Shaping an antibody interface against a SUI1 domain

A tyrosine sits in a loop just beyond a helix of the target, a SUI1 domain-containing protein from Heterotrichida, and the third heavy-chain binding loop (CDR-H3) of an antibody Fv lies against it. To one side, CDR-H2 meets a helical surface and an acidic loop. To the other, CDR-L1 meets a largely nonpolar patch. All structures and effects on binding described here come from computation, not from experiment.

Target sequence: MSFGNSIVDDLEETTNTTNYVHVRIQKRNKRKCLTLIEGMPTDIDLKKVLKYFKKAFSCNGTIVINPETEEKIIQLTGDNRKEVEKFLKEEYIVPENCVKVHGT

Starting antibody: VH: EVQLVESGGGLVQPGGSLRLSCAASGFTFSKYNMNWVRQAPGKGLEWVSYIYPIFEYTYYADSVKGRFTISRDNAKNSLYLQMNSLRAEDTAVYYCARQLRYASGNVLEIYFDYWGQGTLVTVSS VL: DIVMTQSPLSLPVTPGEPASISCRSSQSLVNYGGQSALDWYLQKPGQSPQLLIYLASNRDSGVPDRFSGSGSGTDFTLKISRVEAEDVGVYYCMQNLIGSTFGQGTRLEIK

The two are predicted to dock like this:
């Protein structure tokens, strides 16, 4: 469903890449969108992160499961890509090069 | 210089409670993950719990889940471990450990770079 | 939880001879960046533990170059090229991928 960006697959990566945290927009209509966060580290409790995001970004959200991969995805109302990227990098959740922000 | 000083250990009966403290100095406490690690007499090291500095994310070893609560007060440069429902197997020296967590490029560095001297908890009837 | 298994658990060594300690994890320790999240610590008698090696093979500042770490994924080795009397203590591997888990420890003693 969330056919995220396959840029990682398309770019024919020349380095030994591993997991990425993907931060995407999914438009619901012309004016509304969701921020989708995929691939968060397994050592992080996503419910606690979601609670923090809702408070810090003044948004709503939920955790959904990709039915094909069983991966948990954080879903936030609105475009929160910059705020999420800042959190991941400043809190050292993953290496800088392991954060991919998609879209405009 | 970095210093970590544990306190609050002592003798306690099974089923009792105890609160450990770790006073930190010589670094920006609010920037570091903090950990508790314990060592039963004559035994090896056992990681107990960690806590992130800002959003207070916590994680626990299975052996202490539901009984122990890690917390911190960044304004007081202090780390805490609330231990409830204590058992004889919780008898140990409890160390406070600073965890470097740093990321640059595609490298994520995580390790315990400074340790306190420990505080002894004895759970005995 | 990730299980960390060390061998040997007791290692008597003649000074000047090499020593080797093995550590095996129950699952891969490769992190997001492609590094193995595996540390080695030494606890000398009566002291708190101290870091020797991080990310499987990087020596901490001030650690003599006779200590080296190797391995990746699930199998790791700490080697001491020439054991000295000051190297006596208990060596622990520890995973840092999901929480932290120590191995049982390897007690290095001088024969």
């Amino acid at each position: 469903m969330s056919f995220g960006n396959s840029i990682v697959d398309d770019l024919e990566e020349t380095t030994n890449t591993t997991n990425y945290v993907h931060v995407r927009i999914q438009k619901r209509n012309k004016r509304k969108c969701l921020t989708l966060i995929e691939g968060m580290p397994t050592d992080i409790d996503l419910k606690k992160v979601l609670k923090y995001f809702k408070k810090a970004f003044s948004c709503n959200g939920t955790i959904v499961i990709n039915p094909e991969t069983e991966e948990k995805i954080i879903q936030l109302t609105g475009d929160n890509r910059k705020e999420v990227e800042k959190f991941l990098k400043e809190e050292y959740i993953v290496p800088e090069n392991c954060v991919k922000v998609h879209g405009t | 210089e970095v210093q970590l000083v544990e306190s609050g250990g002592g003798l306690v009966q099974p089923g009792g409670s105890l609160r450990l403290s770790c006073a930190a100095s010589g670094f920006t406490f609010s920037k570091y993950n903090m950990n508790w690690v314990r060592q039963a007499p004559g035994k090896g090291l056992e990681w107990v719990s960690y806590i992130y500095p800002i959003f207070e994310y916590t994680y626990y070893a299975d052996s202490v889940k539901g009984r122990f609560t890690i917390s911190r007060d960044n304004a007081k440069n202090s780390l805490y471990l609330q231990m409830n429902s204590l058992r004889a197997e919780d008898t140990a020296v409890y160390y406070c450990a600073r965890q470097l967590r740093y990321a640059s490029g595609n490298v994520l560095e995580i390790y315990f770079d400074y340790w306190g001297q420990g505080t002894l908890v004895t759970v005995s009837s | 939880d990730i299980v960390m298994t060390q061998s040997p658990l007791s290692l008597p060594v003649t000074p000047g001879e090499p020593a080797s300690i093995s550590c095996r994890s129950s699952q891969s320790l490769v992190n997001y960046g492609g590094q193995s999240a595996l540390d080695w610590y030494l606890q000398k008698p009566g002291q708190s533990p101290q870091l020797l090696i991080y990310l499987a093979s990087n020596r901490d500042s001030g650690v003599p170059d006779r200590f080296s770490g190797s391995g990746s994924g699930t199998d790791f080795t700490l080697k001491i090229s020439r054991v000295e009397a000051e190297d006596v203590g208990v060596y622990y591997c520890m995973q840092n991928l999901i929480g932290s888990t120590f191995g049982q420890g390897t007690r290095l003693e001088i024969k």

Numbering is sequential along each chain. Antibody residues are marked heavy or light, and unmarked residues belong to the target. Each design is made from, and compared with, the best so far, called the working design.

Changing heavy tyrosine 57 to glutamine, in CDR-H2, is predicted to be very helpful. The tyrosine hydrogen bonds to the backbone of Asp43 and Asp45 and lies against both, as well as Ile44 and Lys48. Glutamine keeps those bonds and still touches Ile44 and Asp45. Nearby, heavy Phe55 gains contact with Ile44 and Lys48, and heavy Ile54 with Tyr52, although heavy Thr58 loses its bond to Lys48. The slimmer polar side chain probably satisfies the loop backbone while letting its neighbours settle closer. This becomes the working design.

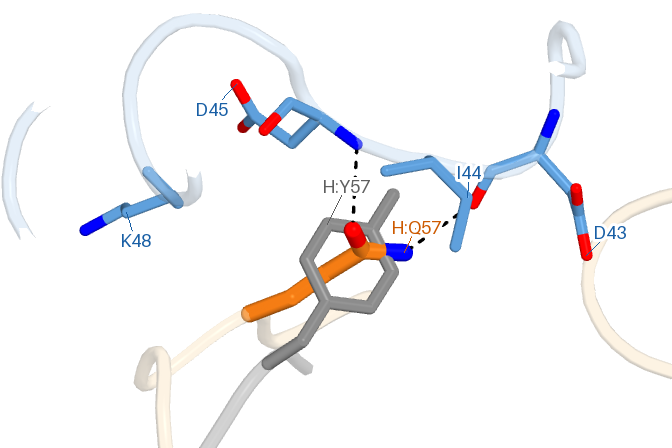
Heavy tyrosine 57 to glutamine, with the old side chain gray, the new one orange, and target Asp43, Ile44, Asp45 and Lys48 blue. Each close-up shows one of several predicted models, with close polar atoms joined by dashes; the text goes by what most predictions agree on, which may be fewer bonds.

In CDR-L1, light tyrosine 32 to serine is predicted to be very harmful. In the working design the ring rests among Asn19, Val21, Pro41, Val94 and Cys98, and the side chain hydrogen bonds to the backbone of Tyr20, Val21 and Gly39. Serine is presumably too short to cover this patch, but the variant cannot be placed reliably on the target, so its contacts are unknown.

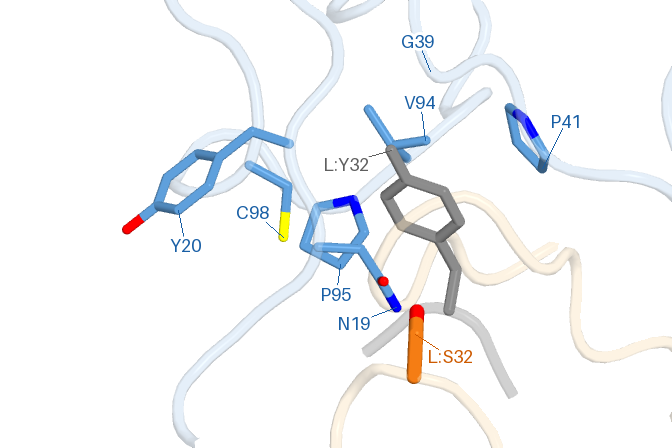
Light tyrosine 32 to serine, overlaid on the earlier pose near Asn19, Pro41 and Val94.

Combining heavy tyrosine 102 to valine, heavy asparagine 106 to leucine and light tyrosine 32 to phenylalanine is predicted to be harmful. In CDR-H3, valine only grazes Tyr92, where the ring had rested, and leucine touches Asn97 without the former hydrogen bond. Light Phe32 still covers its patch but has no hydroxyl to bond with the target backbone. Each substitution gives something up, and none can be blamed alone.

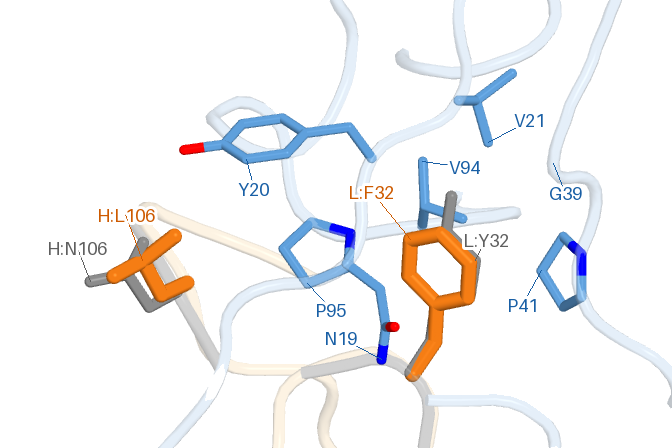
Light tyrosine 32 to phenylalanine and heavy asparagine 106 to leucine, with the old binder overlaid on the new pose and Asn19, Pro41 and Val94 drawn.

A design with heavy tyrosine 102 to phenylalanine, heavy glycine 105 to lysine and heavy asparagine 106 to glycine is predicted to be strongly harmful to binding. The original residues respectively touch Tyr92, pair backbone to backbone with Glu96 and Asn97, and hydrogen bond to Asn97. No dependable structure emerges for the variant. Glycine allows unusual backbone angles, so moving it may disturb the turn of CDR-H3.

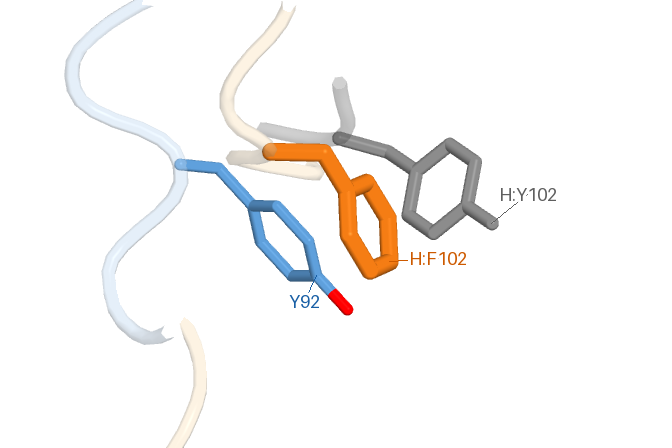
Heavy tyrosine 102 to phenylalanine, overlaid on the earlier pose beside Tyr92.

Further along CDR-H3, heavy isoleucine 110 to tyrosine is predicted to be very harmful. Isoleucine scarcely reaches Asp43, whereas tyrosine hydrogen bonds to the backbone of Tyr92. However, heavy Arg101 shifts to Glu91, losing its salt bridge with Asp43 and its bonds to the backbone of Tyr92 and Ile93. The new bond seems to come at the cost of a neighbour's more valuable ones.

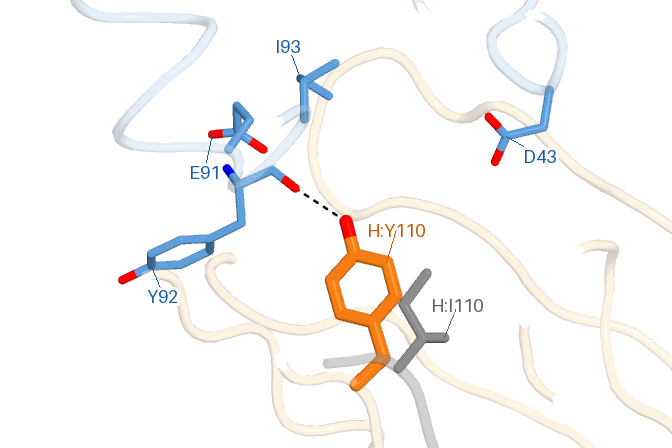
Heavy isoleucine 110 to tyrosine, with Asp43, Glu91, Tyr92 and Ile93.

Heavy phenylalanine 55 to isoleucine is predicted to be harmless, leaving binding about the same. Isoleucine keeps the contacts with Lys48, Val49, Tyr52 and Phe87 on the helices, though it no longer reaches Ile44 or Ile93. This surface appears to need hydrophobic bulk more than a ring as such. With no clear gain, the working design keeps phenylalanine.

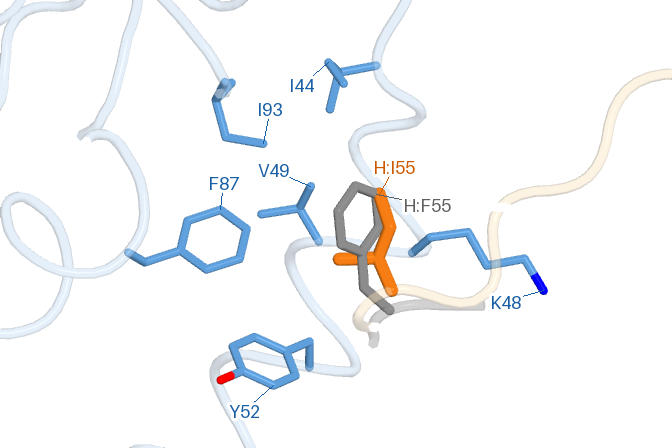
Heavy phenylalanine 55 to isoleucine, among Ile44, Lys48, Val49, Tyr52, Phe87 and Ile93.

The substitution of light glycine 33 to tyrosine is predicted to be harmful. Glycine only brushes Pro95, while the new ring lies against Pro41, Val94, Pro95 and Cys98. Meanwhile light Tyr32 loses contact with Val94 and its bonds to the backbone of Tyr20 and Val21. The adjacent rings may be competing for one patch.

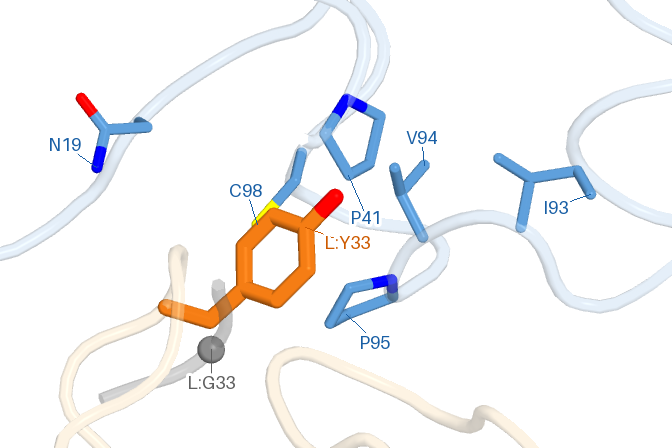
Light glycine 33 to tyrosine, beside Pro41, Val94, Pro95 and Cys98.

Together, heavy isoleucine 54 to phenylalanine, heavy isoleucine 110 to glutamate and light tyrosine 32 to leucine are predicted to be very harmful. Heavy Phe54 keeps Glu91 but trades Tyr52 for Phe87, and heavy Phe55 loses Ile44 and Ile93. Heavy Glu110 finds no lasting partner, perhaps because nearby Asp43 shares its charge. Light Leu32 lacks the tyrosine's hydrogen bonds and its contacts with Val21 and Cys98. The share of each in the loss is unclear.

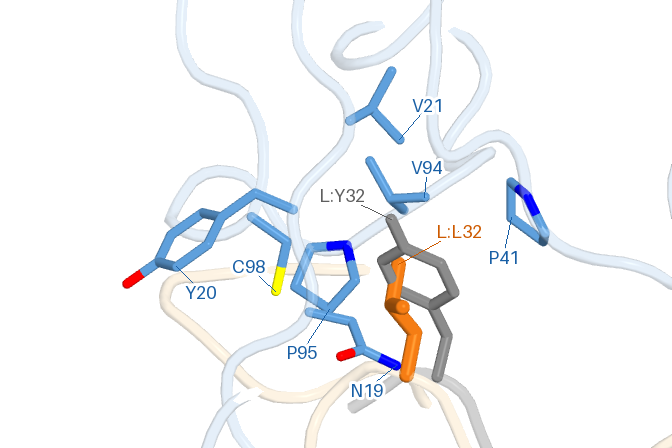
Light tyrosine 32 to leucine, with Asn19, Val21, Pro41, Val94 and Cys98.

Changing light glycine 33 to serine is predicted to be harmful. Like glycine, serine hardly meets the target, skimming Thr17 as well as Pro95. Elsewhere, heavy Arg101 no longer rests on Ile93, and heavy Asn106 loses its bond to Asn97 while heavy Gly105 gains one. These contacts do not clearly explain the result. Since both a small and a large side chain fare worse, the loop may depend on glycine's flexibility.

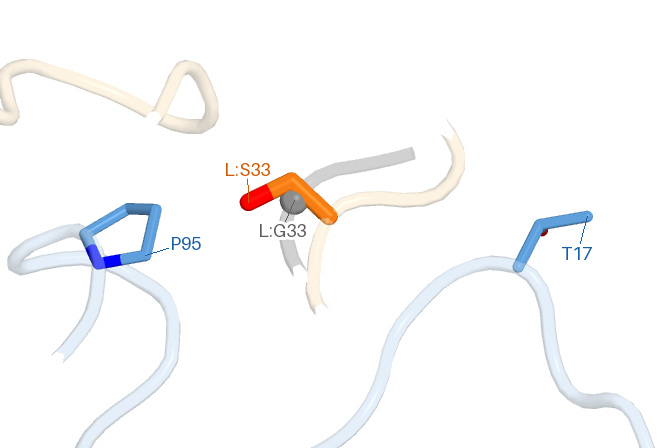
Light glycine 33 to serine, near Thr17 and Pro95.

Light tyrosine 32 to proline is predicted to be strongly harmful. Of the tyrosine's broad footprint, only contact with Val94 remains. Proline restricts the backbone and has no amide hydrogen, which may explain why this residue's backbone bond to Asn19 disappears along with the side-chain bonds.

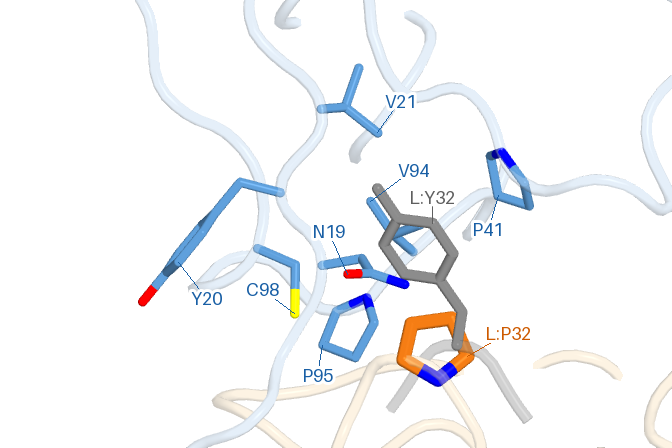
Light tyrosine 32 to proline, with Asn19, Val21, Pro41 and Val94.

Back in CDR-H2, heavy glutamine 57 to histidine is predicted to be harmful. Histidine still touches Ile44 and Asp45 and bonds to the backbone of Asp43, but the bond to Asp45 is gone. Heavy Arg101 also loses its salt bridge with Asp43. A rigid ring probably matches this stretch of backbone less well than a flexible amide.

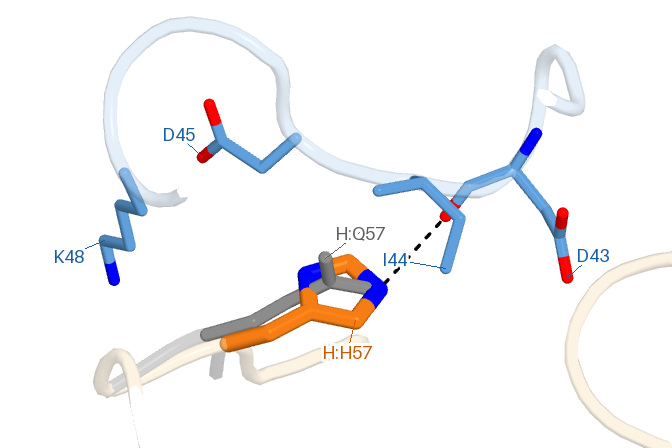
Heavy glutamine 57 to histidine, beside Asp43, Ile44, Asp45 and Lys48.

Heavy isoleucine 110 to glycine is predicted to be very harmful. The variant has no trustworthy placement on the target, and losing the isoleucine's faint contact with Asp43 hardly accounts for that. The isoleucine may instead support the shape of CDR-H3, which glycine would loosen and tyrosine would distort.

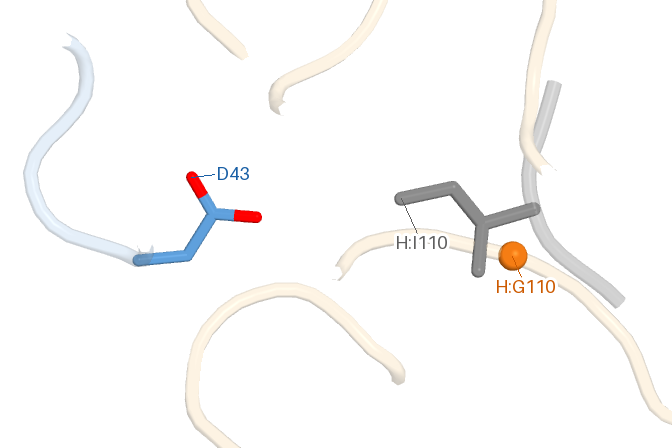
Heavy isoleucine 110 to glycine, overlaid on the earlier pose near Asp43.

The combination of heavy arginine 101 to tryptophan, heavy glycine 105 to phenylalanine and light leucine 97 to threonine is predicted to be severely harmful. The modelled complex is too uncertain to read. Tryptophan cannot reproduce the arginine's salt bridge with Asp43, and phenylalanine may hinder the glycine's backbone pairing with Glu96 and Asn97. Light Leu97, in CDR-L3, has only marginal contact with Asp43, but its replacement could also contribute.

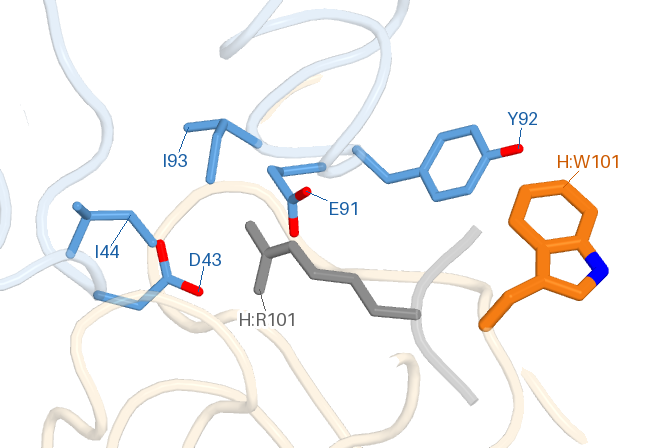
Heavy arginine 101 to tryptophan, overlaid on the earlier pose with Asp43, Tyr92 and Ile93.

On its own, light tyrosine 32 to leucine is predicted to be harmful. Leucine keeps a backbone bond with Asn19 and touches Asn19, Val94 and Cys98, but gives up Val21, Pro41 and the tyrosine's side-chain hydrogen bonds. The penalty is smaller than with serine or proline, suggesting that hydrophobic bulk partly stands in for the ring.

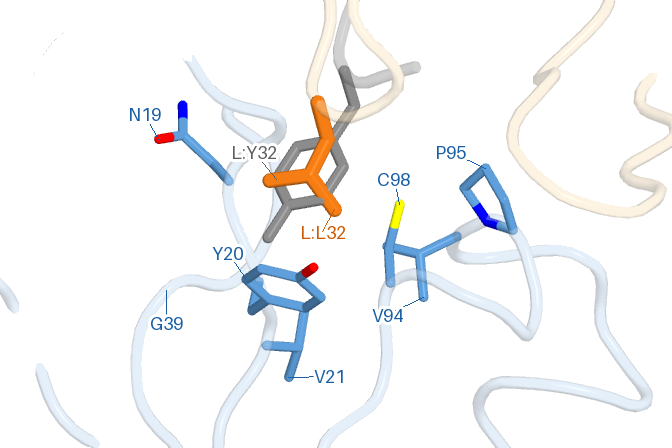
Light tyrosine 32 to leucine, near Asn19, Val21, Gly39, Val94 and Cys98.

Changing heavy glutamine 57 to phenylalanine is predicted to be very harmful. With no polar group for the backbone of Asp43 and Asp45, the ring lies instead against Lys48, Val49 and Phe87. Heavy Phe55 loses Ile44, Lys48 and Val49. The new ring apparently abandons the acidic loop and displaces its neighbour, and new bonds from heavy Glu56 and heavy Thr58 to Lys48 do not compensate.

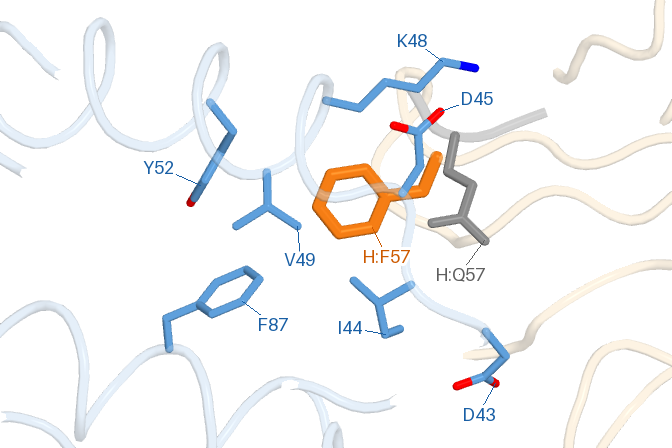
Heavy glutamine 57 to phenylalanine, with Asp43, Asp45, Lys48, Val49 and Phe87.

Together, heavy lysine 31 to arginine, heavy isoleucine 54 to valine and light tyrosine 32 to phenylalanine are predicted to be helpful. In CDR-H1, the lysine has no stable target contact, whereas arginine forms a salt bridge with Glu91 and hydrogen bonds to the backbone of Glu90. Heavy Val54 retains contact with Tyr52 and Glu91. Light Phe32 loses the hydroxyl's bonds but keeps the ring contacts and the backbone bond to Asn19, and also rests on Tyr20. The arginine's reach to the acidic helix end is a plausible source of the gain, though no design isolates it. All three substitutions enter the working design.

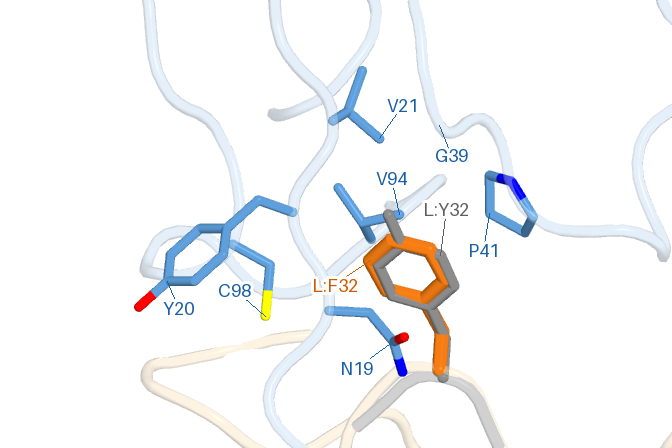
Light tyrosine 32 to phenylalanine, among Asn19, Tyr20, Val21, Pro41, Val94 and Cys98.

The best design overall therefore carries heavy Arg31, heavy Val54, heavy Gln57 and light Phe32. It is predicted to bind far better than the starting antibody, with moderate confidence in the modelled interface.

Final antibody: VH: EVQLVESGGGLVQPGGSLRLSCAASGFTFSRYNMNWVRQAPGKGLEWVSYIYPVFEQTYYADSVKGRFTISRDNAKNSLYLQMNSLRAEDTAVYYCARQLRYASGNVLEIYFDYWGQGTLVTVSS VL: DIVMTQSPLSLPVTPGEPASISCRSSQSLVNFGGQSALDWYLQKPGQSPQLLIYLASNRDSGVPDRFSGSGSGTDFTLKISRVEAEDVGVYYCMQNLIGSTFGQGTRLEIK

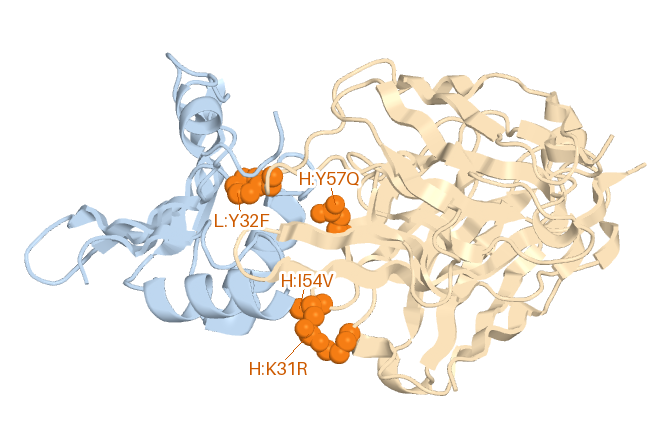
The whole final complex, with the target pale blue, the binder pale orange and the side chains that differ from the start as orange spheres.

For this target, the predictions favor hydrophobic cover on the nonpolar patches and hydrogen bonds to the exposed loop backbone. Light position 32 is best served by an aromatic ring against Val21, Pro41, Val94 and Cys98, and the best design manages without its hydroxyl. Heavy position 55 suits either phenylalanine or isoleucine against Val49, Tyr52 and Phe87. At heavy position 57, glutamine bonded to the backbone of Asp43 and Asp45 is favored over every ring tried. The favored model also pairs heavy Arg101 with Asp43 and heavy Arg31 with Glu91, rests heavy Tyr102 on Tyr92, and keeps heavy Gly105 and heavy Asn106 against the loop around Asn97, although these positions are varied only in combinations.

The predictions argue against small or nonaromatic residues at light position 32, against adding a side chain at light Gly33, and against replacing heavy Ile110, even though the latter two hardly meet the target. They also disfavor a new contact won by pushing a well-placed neighbour aside.